# Substitutions in a minibinder against a Prevotella citrate lyase holo-ACP synthase

A surface crowded with arginine and lysine poses a chemical problem for a binder: charges that lose water on binding need new partners, while the nonpolar groups between them need a close fit. The target here was such a surface, on citrate lyase holo-[acyl-carrier protein] synthase from Prevotella, and the binder was a helical protein of 85 residues. All structures and binding outcomes below were computed, and none was measured.

Target sequence: MVTLNELLASRDARHAMQQQLLADHSGKTLVCLTVVVPGSVKRNRQSLVVAHAAVDAMRDAFNPEEGCLIERDLQTGYEAYLITPMPLLDAKLTATRIEDTHPLGRLFDIDIIDENGVPVSRDRVGGQPRRCLVCDHEARFCMRKRWHTQDEIWAKINQMVADYEQDHP

Starting binder: QLAFSSDFTNEDDELEFFELMQFAIDEVKEEIKQVRDPESKIKIMERVKELFMRNFKRYAKDADGDDGEDQILMFWIELKEKVFN

Predicted starting complex, target first:
Amino acid sequence: MVTLNELLASRDARHAMQQQLLADHSGKTLVCLTVVVPGSVKRNRQSLVVAHAAVDAMRDAFNPEEGCLIERDLQTGYEAYLITPMPLLDAKLTATRIEDTHPLGRLFDIDIIDENGVPVSRDRVGGQPRRCLVCDHEARFCMRKRWHTQDEIWAKINQMVADYEQDHP
Amino acid sequence: QLAFSSDFTNEDDELEFFELMQFAIDEVKEEIKQVRDPESKIKIMERVKELFMRNFKRYAKDADGDDGEDQILMFWIELKEKVFN
Repeated sequence: MVTLNELLASRDARHAMQQQLLADHSGKTLVCLTVVVPGSVKRNRQSLVVAHAAVDAMRDAFNPEEGCLIERDLQTGYEAYLITPMPLLDAKLTATRIEDTHPLGRLFDIDIIDENGVPVSRDRVGGQPRRCLVCDHEARFCMRKRWHTQDEIWAKINQMVADYEQDHP
Repeated sequence: QLAFSSDFTNEDDELEFFELMQFAIDEVKEEIKQVRDPESKIKIMERVKELFMRNFKRYAKDADGDDGEDQILMFWIELKEKVFN
């Protein structure tokens, strides 16, 4: 189980990695993946299925050159970093399409990081807000109000993964 | 029921802020189960609150700032009620 200290440290390490990659790849676009799962268990069988599906989708959509995709399978959660020559807003459109259309896409958090280290928001490309996994309200309202228990969210995740695996044996 | 305004300018920062807040709540609830005396429960609460607050300014700056403090205050009021009721 991951502690709050460990989670915050992983976020700091992720920001540091982003800064290094931006500095090393001037003029390129940085794509950063994390997996959206609730609670202190950030790595289990289901989250790895989600992570691998996300990386596969990113590889197909961005077609990175060798050495331009870095994956980290961490207890604090799966991370991936992808460098692409695709322009910033085109990359955001691509990432938003993956998140909105992939069967597991609502569990993907695919950030497009600008030259200042700031994630590009979905509204800059006309994208709709993220939707709640359990109900069809905006995710931010469900999280702010805590309408769903951790168990309810995991039940939905487990069902999504089972359905995905059935269709992708 | 409190209505939260959309004071964050970035949806991803708002989602991350509330995810971290929920994570902090869950950590306090779990650690409190391991202790029996009220003073130890308060110490756990204050430690986690302090850790969360040290990271708050990053998110508040990205989200207009003002309502971030109110949301943290409401979070700790609710948590205190759950711990001692």

The binder's helix 1 ran from the target's P129 and R140 to its N-terminal helix, which binder helix 2 also touched. Each round was compared with the parent sequence, the best design up to that point.

## Around the target's R140 and R144

Round 1 tested L15Y/Y59F. Binder L15 had packed against target R130, A139 and R140, and binder Y59 had hydrogen-bonded to target R11. The pair was predicted to weaken binding and was dropped. No reliable pose emerged. Crowding at position 15 or loss of the hydroxyl at 59 could have been responsible.

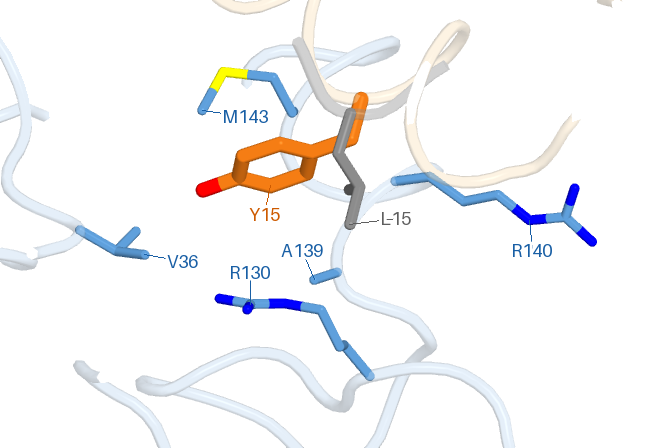
L15Y beside target V36, R130, A139, R140 and M143, with the old side chain gray, the new one orange and target residues blue. Dashes in these pictures mark polar contacts in a single prediction; the description keeps to bonds found in a majority of the models.

Round 2 made E14R, at a binder glutamate that formed salt bridges with target R140 and R144. The variant was a weaker predicted binder than the parent sequence and was discarded. It could not be placed with confidence, plausibly because the charge reversal turned attraction into repulsion.

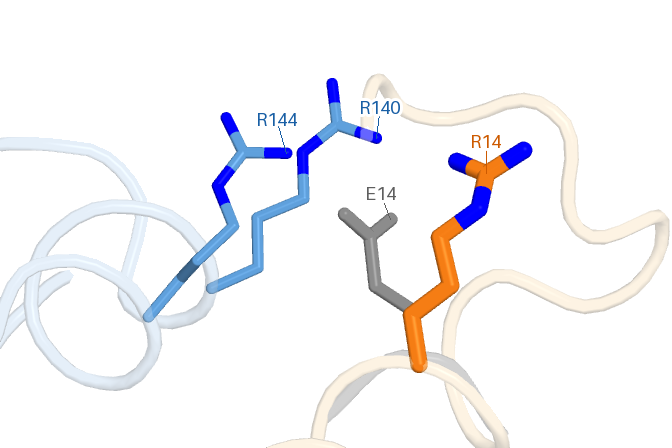
E14R with target R140 and R144.

Round 3 combined F4L/E78Q. Binder F4 had lain against target R144 and made a backbone hydrogen bond to it, while binder E78, in helix 3, had paired with target R146. The computed verdict was essentially unchanged binding, so the parent sequence stayed. The new leucine only grazed R144 and the glutamine found no lasting partner, suggesting that both original contacts were dispensable.

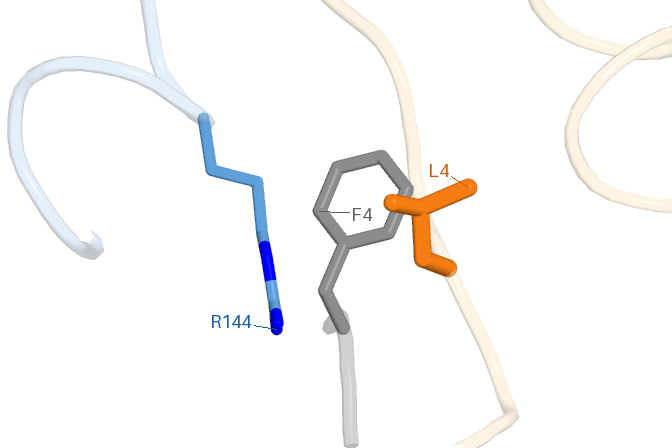
F4L near target R144, with the old binder overlaid on the new pose.

Round 4 introduced E11H/E14T. Besides the E14 salt bridges, this involved binder E11, which packed against target P129 and R130 and hydrogen-bonded to the R130 backbone. Predicted binding was impaired, and neither substitution was kept. The pose shifted, the histidine made no stable contact, and the threonine touched R140 without a salt bridge. New charge pairs elsewhere apparently did not compensate.

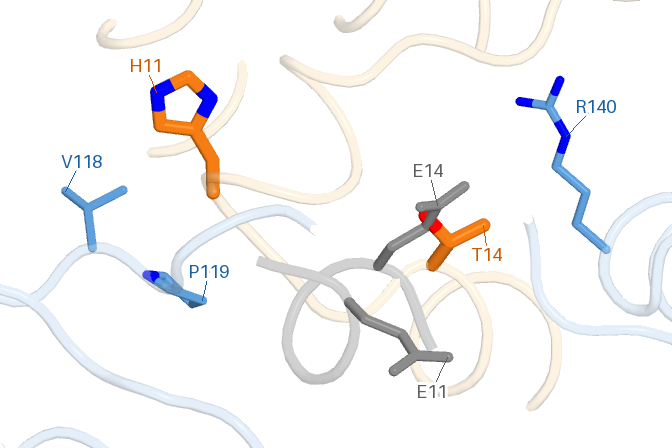
E11H/E14T with target V118, P119 and R140, the old binder superimposed on the new pose.

Round 5 made E78K, reversing the binder charge paired with target R146. Modelled binding strength persisted at about the same level, and the parent sequence was retained. The lysine made no steady contact, again suggesting that this salt bridge contributed little.

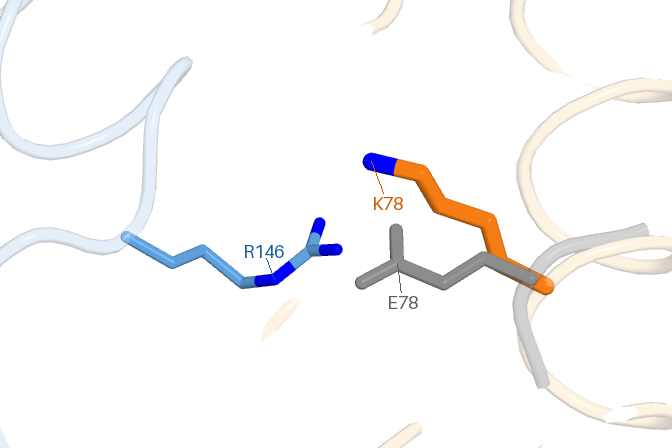
E78K with target R146.

Round 6 placed F4H at the binder's loop contact with target R144. It left predicted binding about the same and was not adopted. The histidine hardly reached R144, while binder Q1 and L2 found new contacts, so the loop seemed adaptable. The salt bridge from binder D12 to target R130 disappeared without evident cost.

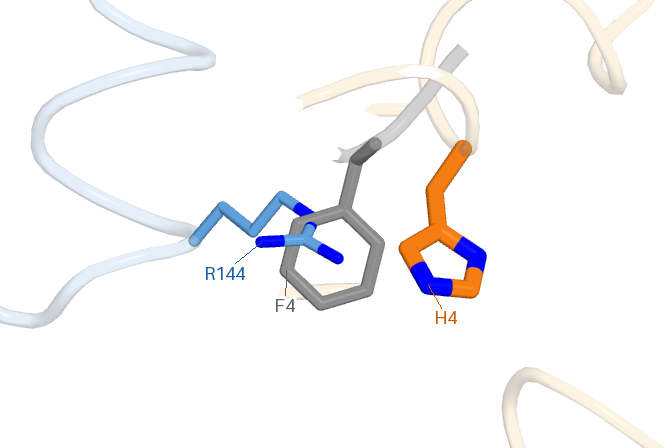
F4H near target R144, with the old binder laid over the new pose.

## The target's N-terminal helix and surrounding charges

Round 7 tested L2E/L51N. Binder L2 had made a backbone hydrogen bond to target K145, and binder L51, in helix 2, had packed against target L4, N5 and L8. The pair weakened modelled binding and was rejected. The glutamate only brushed R144, and the asparagine hydrogen-bonded to N5 but left both leucines, probably a poor exchange for nonpolar packing.

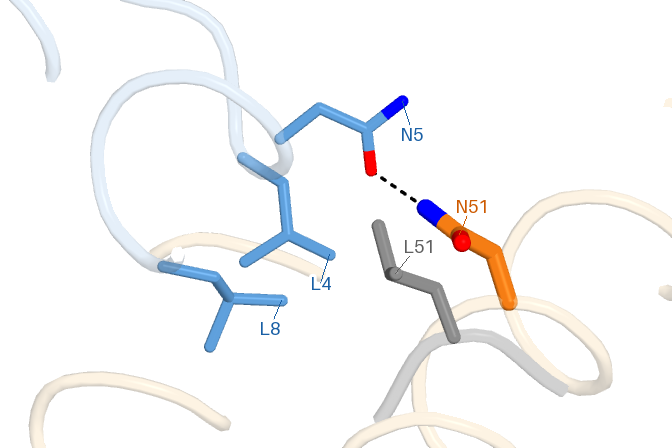
L51N with target L4, N5 and L8.

Round 8 paired D12E/L51R. Binder D12 had bridged to target R130 while lying near the like-charged target D111, and L51 again began against the target's leucines. The variant was predicted to bind more weakly than the parent sequence, which was kept. The glutamate paired with target K92 but remained near D111, and the arginine contacted only N5. Lost leucine packing was a plausible cause, although it was not isolated.

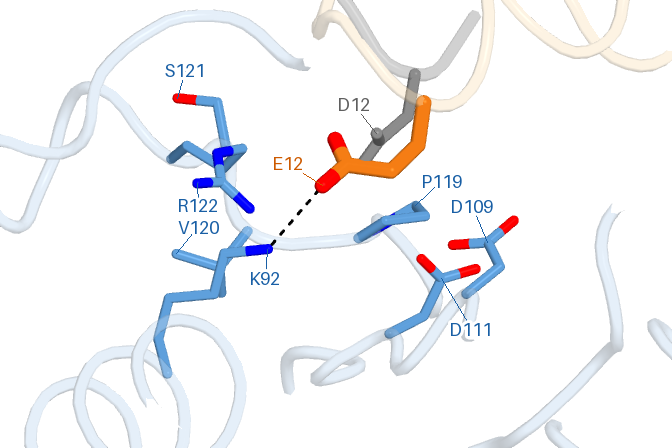
D12E with target K92, D109, D111, P119, V120, S121 and R122.

Round 9 made E16D/E19Q. Binder E16 had packed and paired with target R11, while binder E19 had paired with target K42 and touched M143. The verdict was little change in predicted binding, and the pair was not carried forward. Aspartate kept the R11 salt bridge and glutamine kept the M143 contact, so the lost K42 bridge appeared expendable.

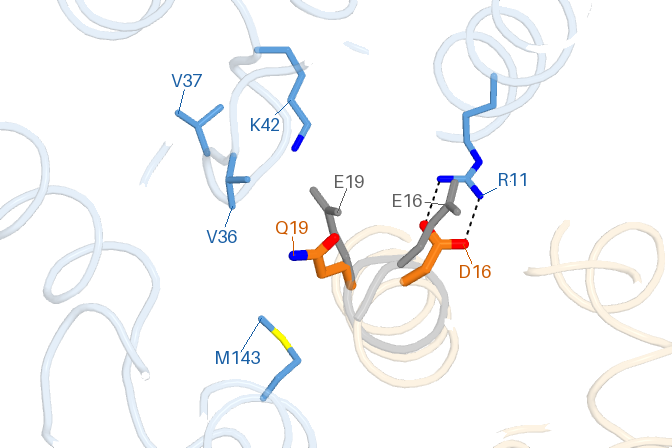
E16D/E19Q with target R11, V36, V37, K42 and M143.

Round 10 introduced L20Y, where the binder's leucine rested on target L7, L8 and R11. Modelled binding was greatly improved, and this variant became the parent sequence. The tyrosine touched the same residues, while the bonds from binder D12 to target R130 and binder D26 to target Q150 were lost. The contacts alone did not explain the gain, but a broad ring may have covered the leucines better and lain favorably against the arginine.

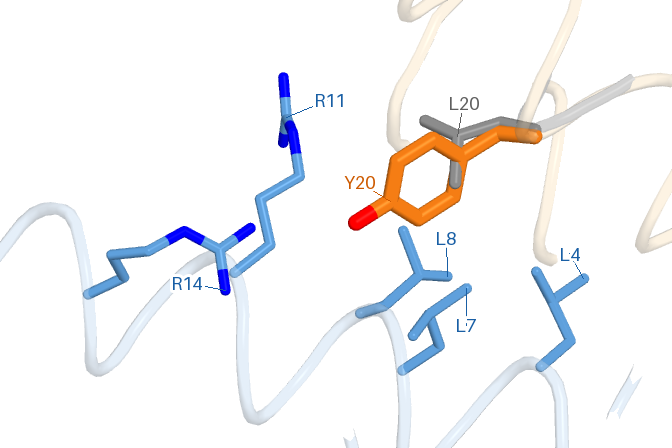
L20Y with target L4, L7, L8, R11 and R14.

## The leucine patch and the rim of the site

Round 11 tested L2E alone, at a binder residue that now only grazed target R146. Predicted binding strength held roughly steady, and the substitution was not kept. The glutamate had no persistent partner. This pointed to L51N as the likelier liability in round 7, although the parent sequence had since changed.

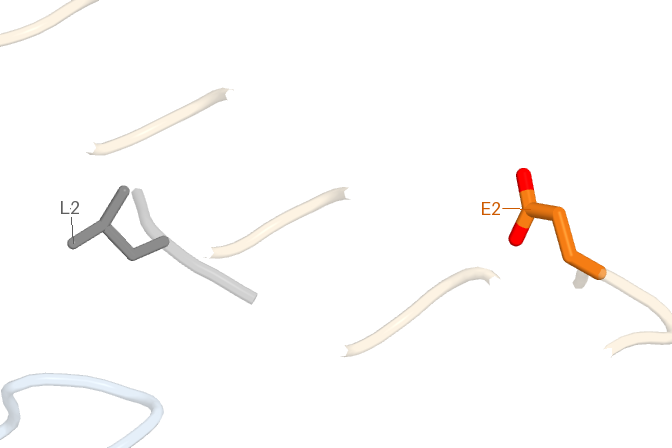
L2E with the old binder overlaid on the new pose and no target residue close enough to draw.

Round 12 combined L51M/F56L in helix 2. In this parent sequence, binder L51 packed against target L4 and N5, and binder F56 against target L8 and R11. The pair sharply weakened predicted binding to the target and was discarded. Methionine preserved the contacts at 51, whereas the smaller leucine at 56 lost steady contact. Removing the ring was therefore the suspected cause, though methionine may also have fitted less well.

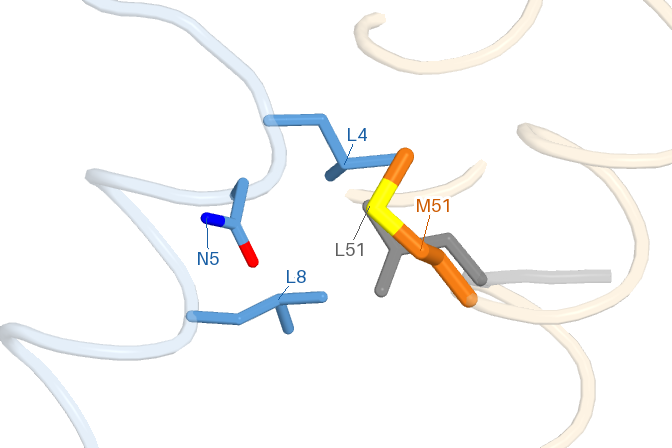
L51M with target L4, N5 and L8.

Round 13 made E11L, at the binder glutamate that packed against target P129 and R130 and bonded to the R130 backbone. It was predicted to weaken binding greatly and was dropped. Leucine touched P129 and R140 but could not accept a hydrogen bond. With the histidine in round 4 also losing that bond, it appeared to be an important anchor.

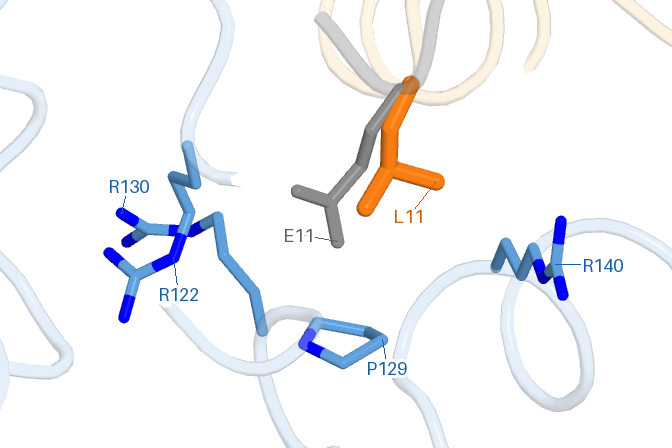
E11L with target R122, P129, R130 and R140.

Round 14 placed L51Y at the binder's contact with target L4 and N5. The variant was a far weaker predicted binder than the parent sequence and was set aside. Tyrosine lost L4 and scarcely touched N5, suggesting that this position needed a particular shape more than a large side chain.

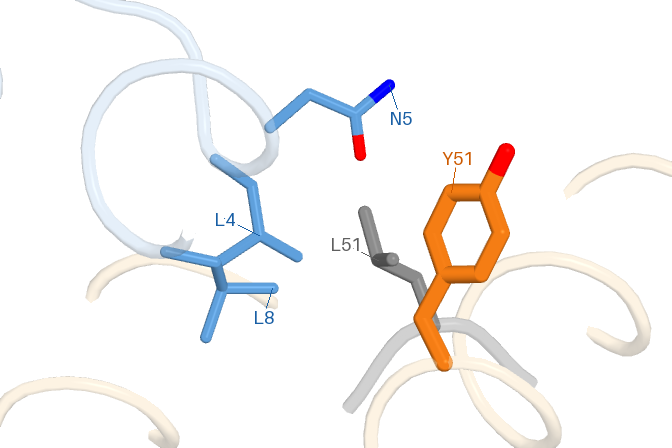
L51Y with target L4, N5 and L8.

Round 15 tested L15T/F56I. Binder L15 now packed against target A139, R140 and M143, and F56 against target L8 and R11. The computed verdict was strongly reduced binding, so the parent sequence stood. Threonine made only glancing contact, and isoleucine none that lasted. Both smaller side chains probably left gaps, but their effects could not be separated.

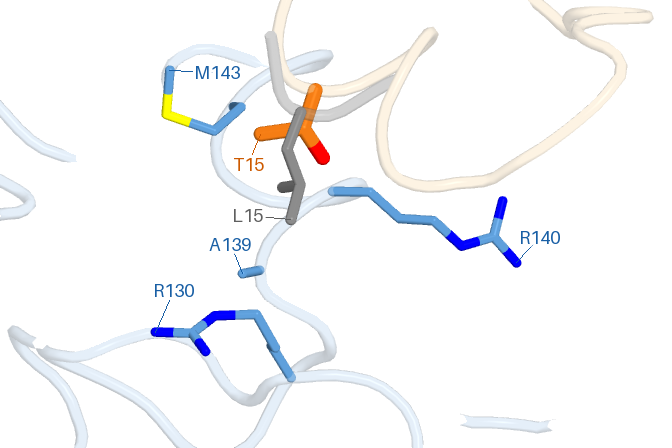
L15T with target R130, A139, R140 and M143.

Round 16 made Q22N/K82F. Binder Q22 had packed against target R146, while binder K82 had no steady target contact. Predicted binding improved, and both substitutions were carried forward. The asparagine kept that packing and added hydrogen bonds to R146 and the target M143 backbone, while binder D26 paired with R146 and regained Q150. The shorter amide may have suited this polar network, but an indirect contribution from F82, which stayed off the target, could not be excluded.

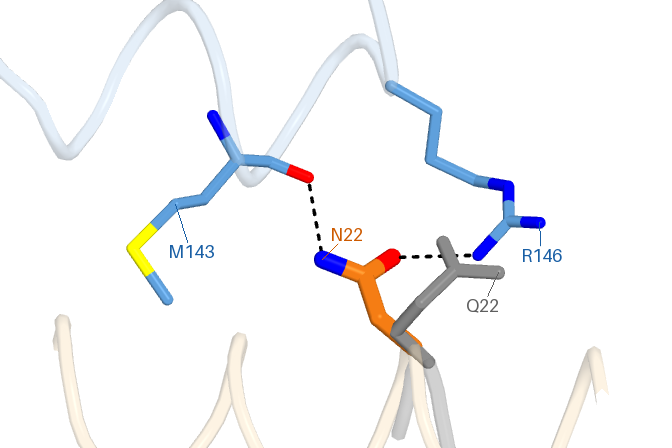
Q22N with target M143 and R146.

## The complete interface

The best design carried L20Y/Q22N/K82F. It had a confidently modelled interface and was predicted to bind far more strongly than the starting binder.

Final binder: QLAFSSDFTNEDDELEFFEYMNFAIDEVKEEIKQVRDPESKIKIMERVKELFMRNFKRYAKDADGDDGEDQILMFWIELKEFVFN

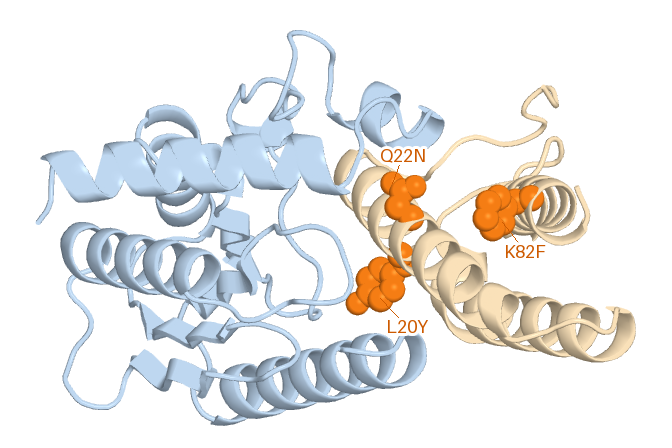
The final complex, with the target pale blue, the binder pale orange and side chains that differ from the start as orange spheres.

The predictions favored close nonpolar coverage of the target's N-terminal helix: binder Y20 over target L7, L8 and R11, leucine at binder position 51, and probably an aromatic ring at 56. Binder F18, F23 and E27 also made substantial contacts but were never varied.

On the basic side, they favored glutamate at binder position 11 for the target R130 backbone, an acid at 14 for target R140, and probably leucine at 15. Binder N22 and D26 suited the target's R146 region, although N22 was tested only alongside F82. Binder positions 2, 4, 16, 19 and 78 tolerated the substitutions examined in otherwise neutral rounds. The changes to avoid were a positive charge at 14, loss of the hydrogen bond at 11, tyrosine at 51 and, less certainly, polar residues at 51 or smaller side chains at 15 and 56.